Engineer: A tyrosine on one target strand meets both a leucine and a threonine on our 66-residue minibinder's first helix. The target is a bacterial CarD-like/TRCF RNAP-interacting domain-containing protein.

Target: MYKINDTIVYPIYGCGKIKDLHKEEVGGNLIEYYELEFPDTNISISIPVSQTDNLSVRKPMKKEDLKTALKNLWKKVKLDKDDAINMDVIAKEHLNTGTVEDAIKLINMIKASERTKSENNKALSFSDDYNLKIAINFVRSEVEHVLGKKASKENKLTIE

Starting binder: MKEEEIKELRFLLLQTYDSIKDKGVPLIVKVKNKVLPIKIEPGSEKDINEEDFEKFVDKVLEEYKK

Backbone model:
Amino acid sequence: MYKINDTIVYPIYGCGKIKDLHKEEVGGNLIEYYELEFPDTNISISIPVSQTDNLSVRKPMKKEDLKTALKNLWKKVKLDKDDAINMDVIAKEHLNTGTVEDAIKLINMIKASERTKSENNKALSFSDDYNLKIAINFVRSEVEHVLGKKASKENKLTIE
Amino acid sequence: MKEEEIKELRFLLLQTYDSIKDKGVPLIVKVKNKVLPIKIEPGSEKDINEEDFEKFVDKVLEEYKK
């Protein structure tokens, strides 16, 4: 059970804050909702309080676990032919888990695609570019909350 | 809103819908600063397919082009 002002991690969106609890009528039933606010977006999401596990909502990682996960950030990987073709599906799968590890894997895969396309004077598709932005924002939000803005800059997660 | 920002918002809303469409969880999504609450209610009595949701999102986002 989360409380107002708790920080949570929501898949795709990253670290958000519980701004309020409220009740809404849905299908003739009165359902209690968490209202989540995400500082890096213009979006708030209200979720039923009973559905946090089903939606993969979690607490931020512990510092040492996050530091360990970050060791893989920006790692050069090789894409096979199928991964490059199916990047939209891969992005959904990696973002929907709500983990830093999967977001980092996605970042690394899209960066590999970017490098290959750049060698052929091509740019990322708009889907790949936006999914990269989403994945970076997801990791950045948790790094900034858990480790601070200095750590985010040191890990090249900021726009500078 | 700029056209690029609307395109990014559209992409994010469709991705949000896709992430929950099979879970039967009613979400309420609000876009700040031009508050048109966008309800994503898969599993309601009026479930829509992905194409109909895309049309709904496009209709809502027309209000943000102004």
């Amino acid at each position: 059970m989360y409380k107002i002002n708790d920080t949570i991690v929501y898949p795709i969106y990253g670290c958000g804050k519980i701004k309020d609890l409220h009740k809404e009528e849905v299908g003739g039933n009165l359902i209690e909702y968490y209202e989540l606010e995400f500082p890096d977006t213009n979006i708030s999401i209200s979720i039923p309080v009973s559905q946090t596990d089903n939606l993969s909502v979690r607490k931020p990682m512990k510092k040492e676990d996050l530091k360990t996960a970050l060791k893989n950030l920006w790692k050069k990987v090789k894409l096979d032919k199928d991964d490059a073709i199916n990047m939209d599906v891969i992005a959904k799968e990696h973002l929907n888990t709500g983990t830093v590890e999967d977001a980092i894997k996605l970042i690394n895969m899209i960066k590999a695609s970017e490098r290959t396309k750049s060698e052929n004077n091509k740019a990322l598709s708009f889907s790949d570019d936006y999914n990269l932005k989403i994945a970076i924002n997801f990791v950045r939000s948790e790094v900034e909350h858990v480790l601070g803005k200095k750590a985010s800059k040191e890990n090249k997660l900021t726009i500078e | 809103m700029k056209e690029e920002e609307i395109k990014e918002l559209r992409f994010l809303l469709l991705q949000t819908y896709d992430s929950i469409k099979d879970k039967g969880v009613p979400l309420i999504v609000k876009v700040k600063n031009k508050v048109l609450p966008i309800k994503i209610e898969p599993g309601s009595e009026k479930d829509i397919n992905e194409e109909d949701f895309e049309k709904f999102v496009d209709k809502v986002l027309e209000e943000y082009k102004k």

Analyst: That is the target's Y13. Nearby, the binder's first strand pairs with target S44 and S46. All structures and binding outcomes here are computed, not measured. Each variant changes the incumbent, the best binder so far.

Engineer: Binder V31 grazes target N42 and I43, while K32 salt-bridges target E37 and bonds to N42's backbone. How would binding shift with V31->N and K32->F?

Analyst: It would likely weaken. F32 keeps the backbone bond and adds packing, but loses the salt bridge. That loss or asparagine's poorer fit in a strand may be responsible.

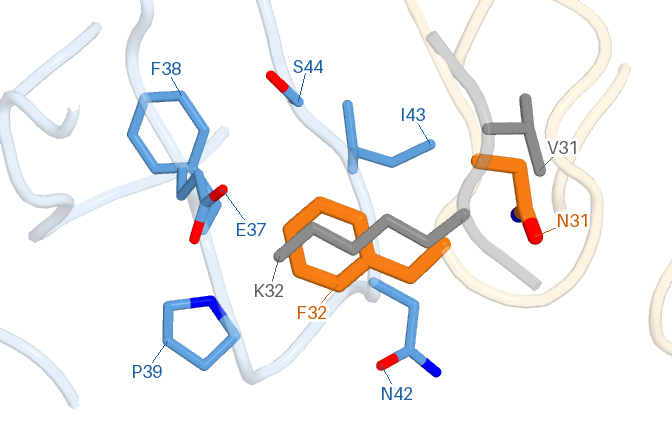
K32->F and V31->N near target E37, N42 and I43, with old side chains gray, new ones orange and target residues blue. Here and below, any dashes link polar atoms that lie close in one sampled model; only those that persist from model to model count as bonds in the text.

Engineer: Binder P26 rests on target V26 and P48; K46 has no steady partner. Do P26->K and K46->E strengthen or weaken binding?

Analyst: Neither; predicted binding holds, and the incumbent stays. K26 loses that packing but keeps a backbone bond to target Y33, which may matter more.

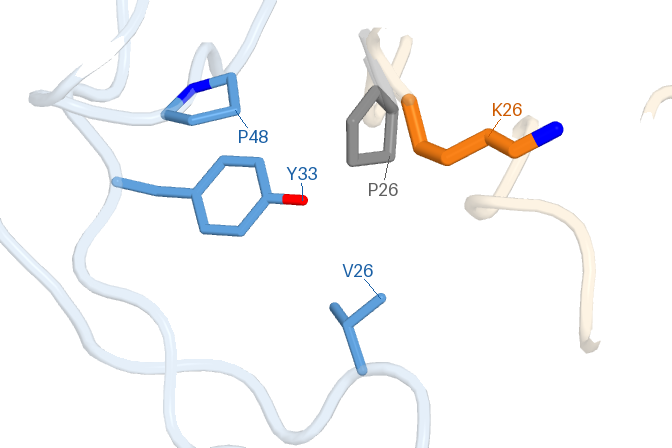
P26->K beside target V26, Y33 and P48.

Engineer: Binder L27 contacts target I45 and I47, and K32 still pairs with E37. Tell me whether L27->I with K32->G binds better or worse.

Analyst: Better, as modelled, so both carry forward. I27 retains only target I47, and G32 only the N42 backbone bond. Those contacts don't explain the gain, though branched isoleucine may favor the strand.

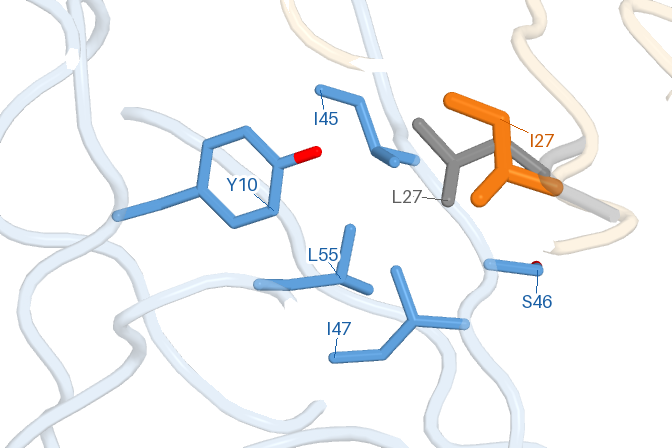
L27->I beside target I45 and I47.

Engineer: Binder E4 skims target F126; E8 lies against F126 and Y130 and salt-bridges K133. Can you tell me how binding shifts with E4->D and E8->Q?

Analyst: It isn't predicted to shift, so neither is kept. D4 and Q8 make only glancing contacts, suggesting this salt bridge is dispensable.

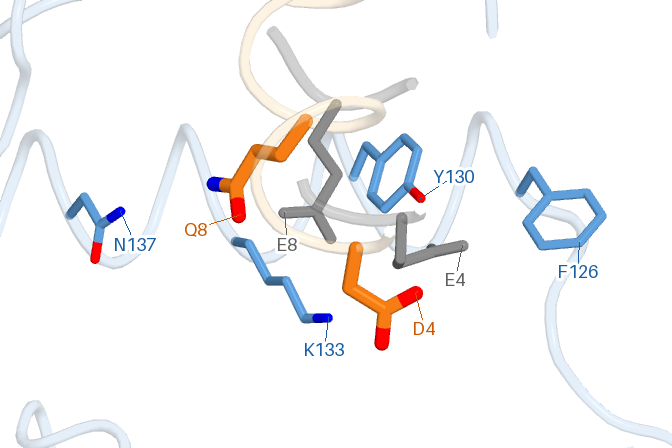
E8->Q and E4->D near target F126, Y130 and K133.

Engineer: Binder F11 sits among target F126, S127, Y130, N131 and I134; I20 brushes Y10 and L55; Y64 lacks a steady partner. What would F11->Y, I20->V and Y64->K do?

Analyst: Binding would probably not move, and the incumbent stands. Y11 gains a hydrogen bond to target N131 but leaves I134, perhaps an even trade. V20 and K64 hardly reach the target.

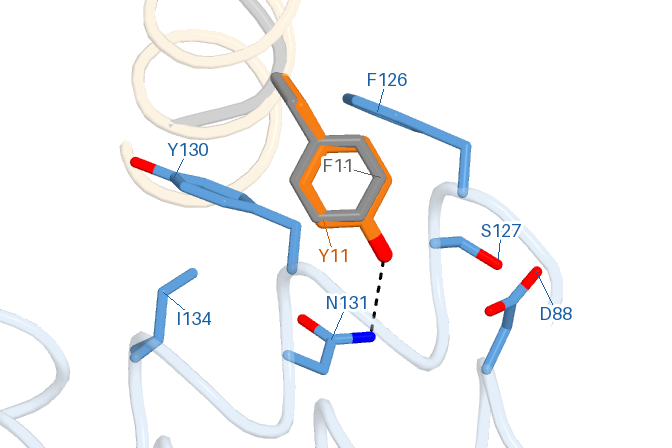
F11->Y among target Y130, N131 and I134.

Engineer: Binder E4 skims target F126, and G32 bonds to N42. Do E4->R and G32->R strengthen or weaken binding?

Analyst: Neither, by prediction, so both are dropped. R4 salt-bridges target D129 but approaches positive K133, effects that may cancel. R32 keeps the backbone bond, which apparently doesn't require glycine.

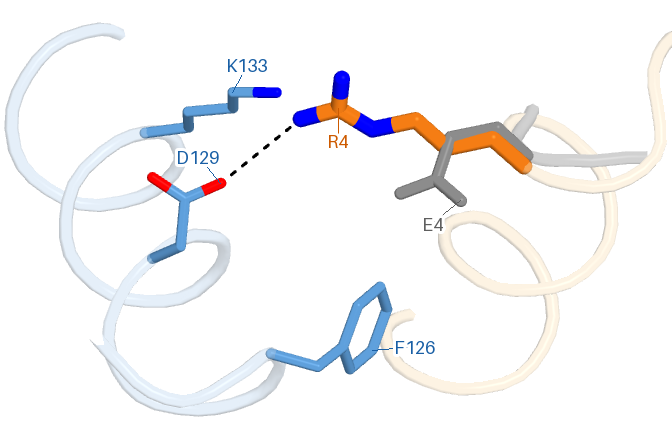
E4->R near target D129 and K133.

Engineer: Binder V25 touches target P48, Q51 and L55, while K30 pairs with target S44's backbone. Is V25->I with K30->M better or worse?

Analyst: Predicted binding looks about equal, leaving the incumbent in place. I25 adds target N54 and M30 keeps the pairing, so the existing fit seems preserved.

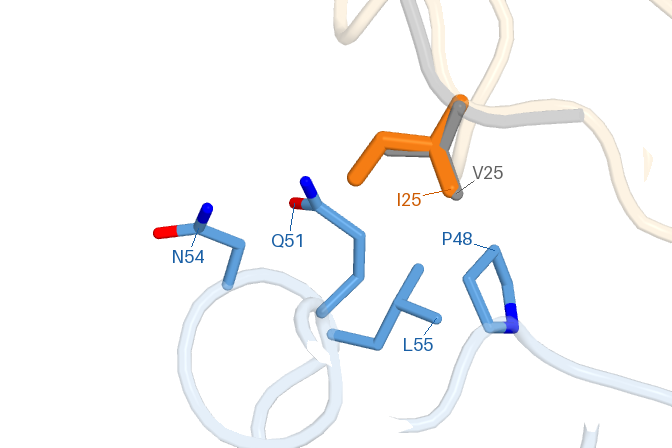
V25->I beside target P48, Q51, N54 and L55.

Engineer: Binder L12 leans on target Y13 and I43, with F11 and I20 placed as before. How does binding shift with F11->Y, L12->A and I20->V?

Analyst: Downward, in the prediction. A12 still contacts target Y13 but loses I43. The other changes were tolerated alongside Y64->K, so leucine's lost hydrophobic bulk is the likeliest cause.

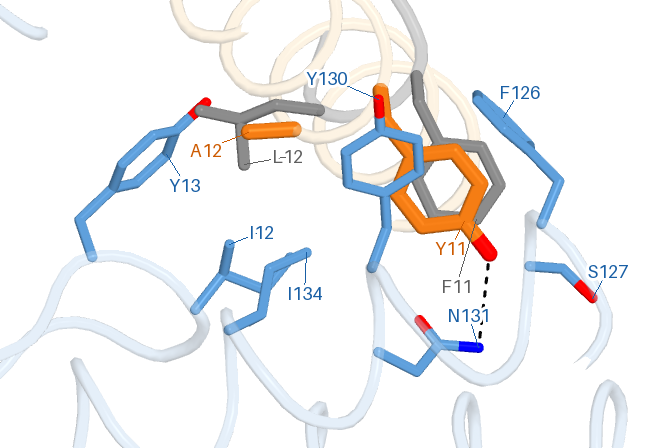
F11->Y and L12->A near target Y13, Y130 and N131.

Engineer: Binder Q15 hydrogen-bonds to target N131, and F56 has no steady target contact. How would binding respond to Q15->K and F56->A?

Analyst: It would probably strengthen, and this becomes the incumbent. K15 keeps the bond and adds packing against target I12, L95 and I134. Lysine's long carbon chain and polar tip plausibly suit that patch, though F56->A may contribute.

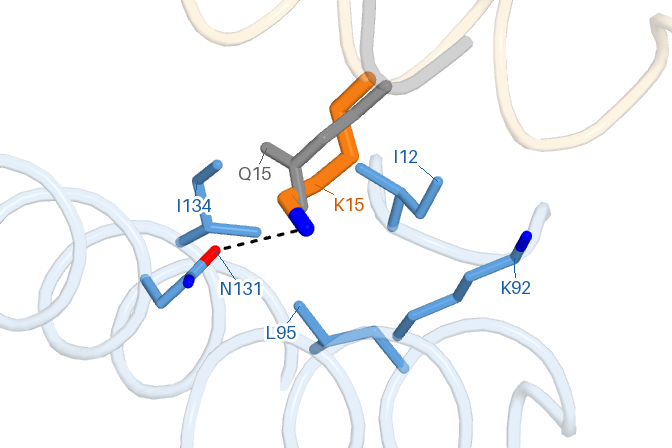
Q15->K among target I12, L95, N131 and I134.

Engineer: Binder K23 bonds to target N54's backbone, P26 meets Y33 and P48, and F11 occupies the Y130 patch. Do F11->Y, K23->H and P26->V strengthen or weaken binding?

Analyst: They are predicted to weaken it. H23 trades its bond for contact with target L55, and V26 meets target V26. Y11 bonds to target N131 while binder K15 lets go, so they may compete.

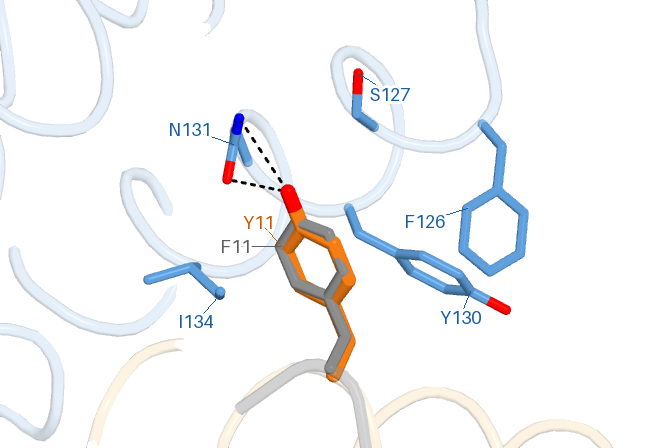
F11->Y near target S127, Y130 and N131.

Engineer: Binder K30 pairs with target S44, and Y64 grazes N42. Tell me whether K30->L with Y64->E binds better or worse.

Analyst: Worse, as computed. L30 keeps the pairing and E64 bonds to target N42, so local contacts don't explain it. Binder K21 now nears target K92, possibly adding repulsion.

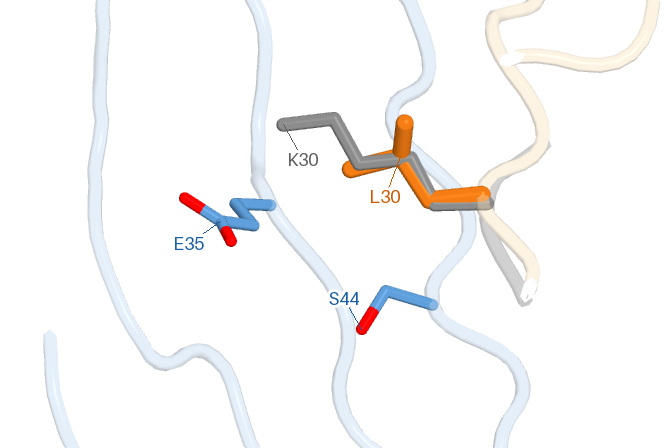
K30->L beside target E35 and S44.

Engineer: Binder I20 brushes target Y10 and L55; I28 rests on Y33 and pairs with S46. Does binding shift with I20->M and I28->M?

Analyst: Predicted binding falls. M20 settles against target L55, while M28 stays paired but packs against S46 instead of Y33. Flexible methionine may support this strand less well.

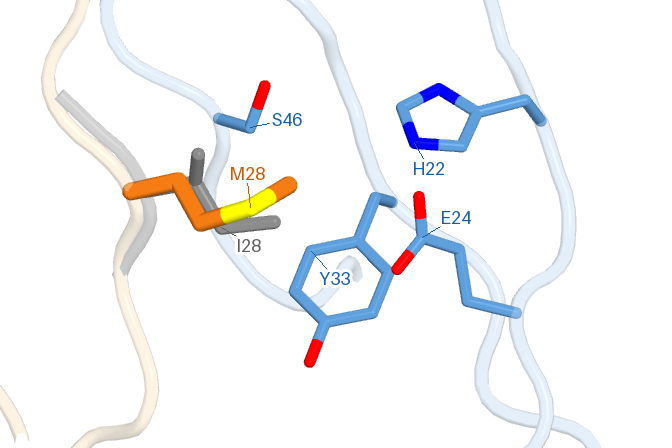
I28->M near target Y33 and S46.

Engineer: Binder K15 spans target I12, L95, I134 and N131; I28 holds Y33 and S46; I38 has no steady partner. What would K15->F, I28->P and I38->D do?

Analyst: Binding would likely weaken sharply. F15 packs but loses the N131 bond, and P28, lacking an amide hydrogen, loses the strand pairing. D38 stays off the target but could disturb the fold. Any of them may contribute.

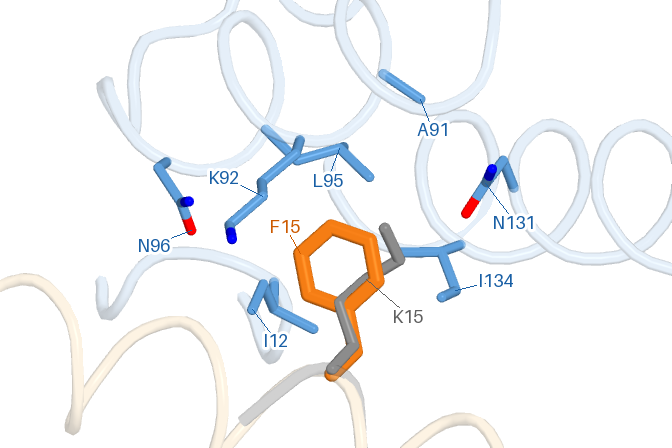
K15->F among target I12, K92, L95 and I134.

Engineer: Binder loop residues K39, D47 and N49 make no lasting target contact. Do K39->N, D47->V and N49->T strengthen or weaken binding?

Analyst: They are predicted to strengthen it, and all carry forward. None gains a partner, but binder I40 now meets target V26, and binder G43 bonds to target E25's backbone. The loop may have repositioned.

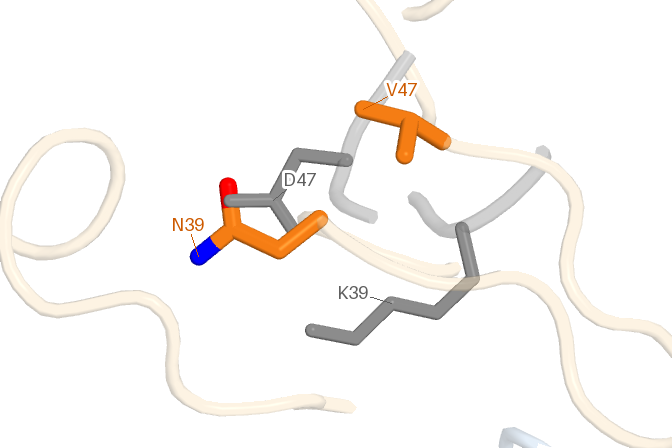
K39->N and D47->V, with the old binder overlaid on the new pose and no target residue close enough to draw.

Engineer: Binder E4 now lacks a partner, E8 contacts target F126, Y130 and K133, and L9 touches I43. Are E4->R, E8->Q and L9->H better or worse?

Analyst: About equal in predicted binding, so the incumbent remains. R4 salt-bridges target D129 and H9 bonds to N42, perhaps offsetting the lost K133 bridge and loop contacts.

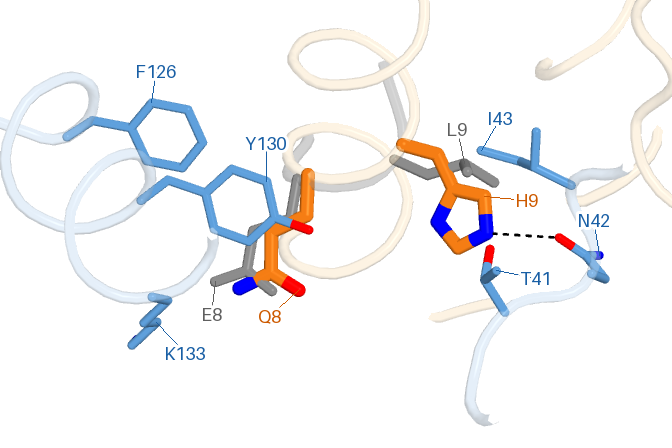
E8->Q and L9->H near target N42, I43, Y130 and K133.

Engineer: Binder K23 bonds to target N54, and binder S44 grazes target G27. How does binding shift, if at all, with K23->L and S44->T?

Analyst: It is expected to drop. L23 reaches target L55, but its side chain cannot hydrogen-bond. T44 has no steady partner, and binder I40 and G43 lose theirs. Either change could be responsible.

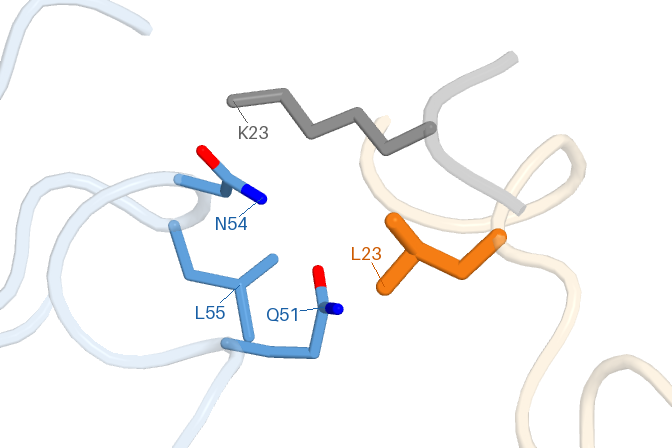
K23->L beside target Q51, N54 and L55.

Engineer: Binder S19 skims target I12 and N96, K23 holds N54, and I28 packs against E24 and Y33. How would binding shift with S19->N, K23->R and I28->Y?

Analyst: It would likely weaken, although N19 bonds to target Y10 and N96 and R23 retains N54. Y28 loses target E24, and binder D18 loses its K92 salt bridge, which may outweigh those additions.

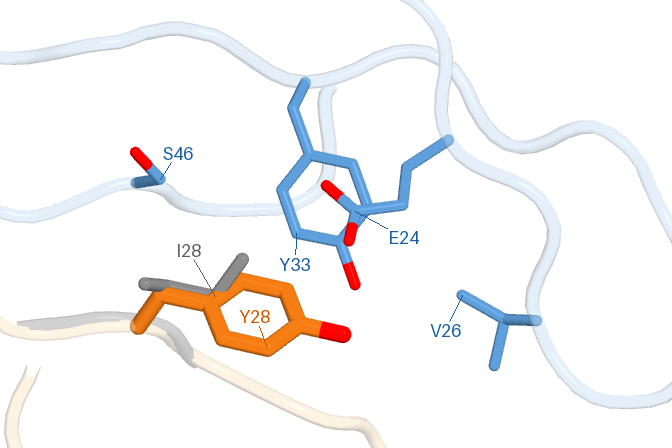
I28->Y near target E24, Y33 and S46.

Engineer: Which design comes out best?

Analyst: The one carrying Q15->K, L27->I, K32->G, K39->N, D47->V, N49->T and F56->A, predicted to bind far better than the start: MKEEEIKELRFLLLKTYDSIKDKGVPIIVKVGNKVLPINIEPGSEKVITEEDFEKAVDKVLEEYKK

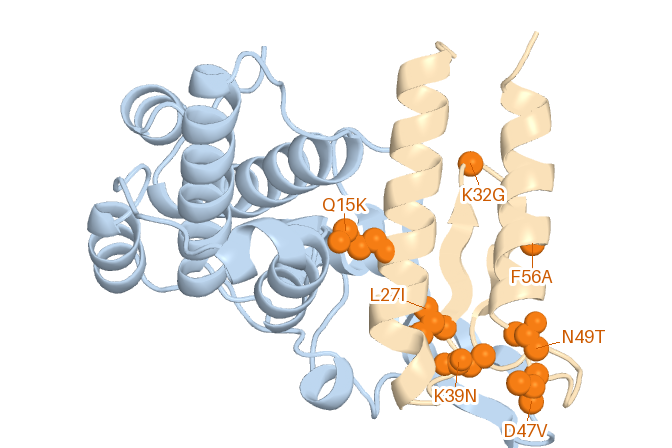
The final complex, with the target pale blue, the binder pale orange and changed side chains as orange spheres.

Engineer: What does this target want from a binder?

Analyst: On the binder's helix, the predictions favor an aromatic ring at 11 against target Y130, leucine at 12 against Y13, lysine at 15 reaching across hydrophobic residues to N131, and lysine at 23 bonding to N54. They also favor isoleucines at 27 and 28, backbone bonds from 28, 30 and 32 to target S46, S44 and N42, and a loop reaching target E25 and V26.

Binder positions 4 and 8 look tolerant. Because changes come in groups, individual blame is uncertain, but the predictions argue against shrinking L12, removing the hydrogen bond at 15 or 23, or replacing I28, especially with proline.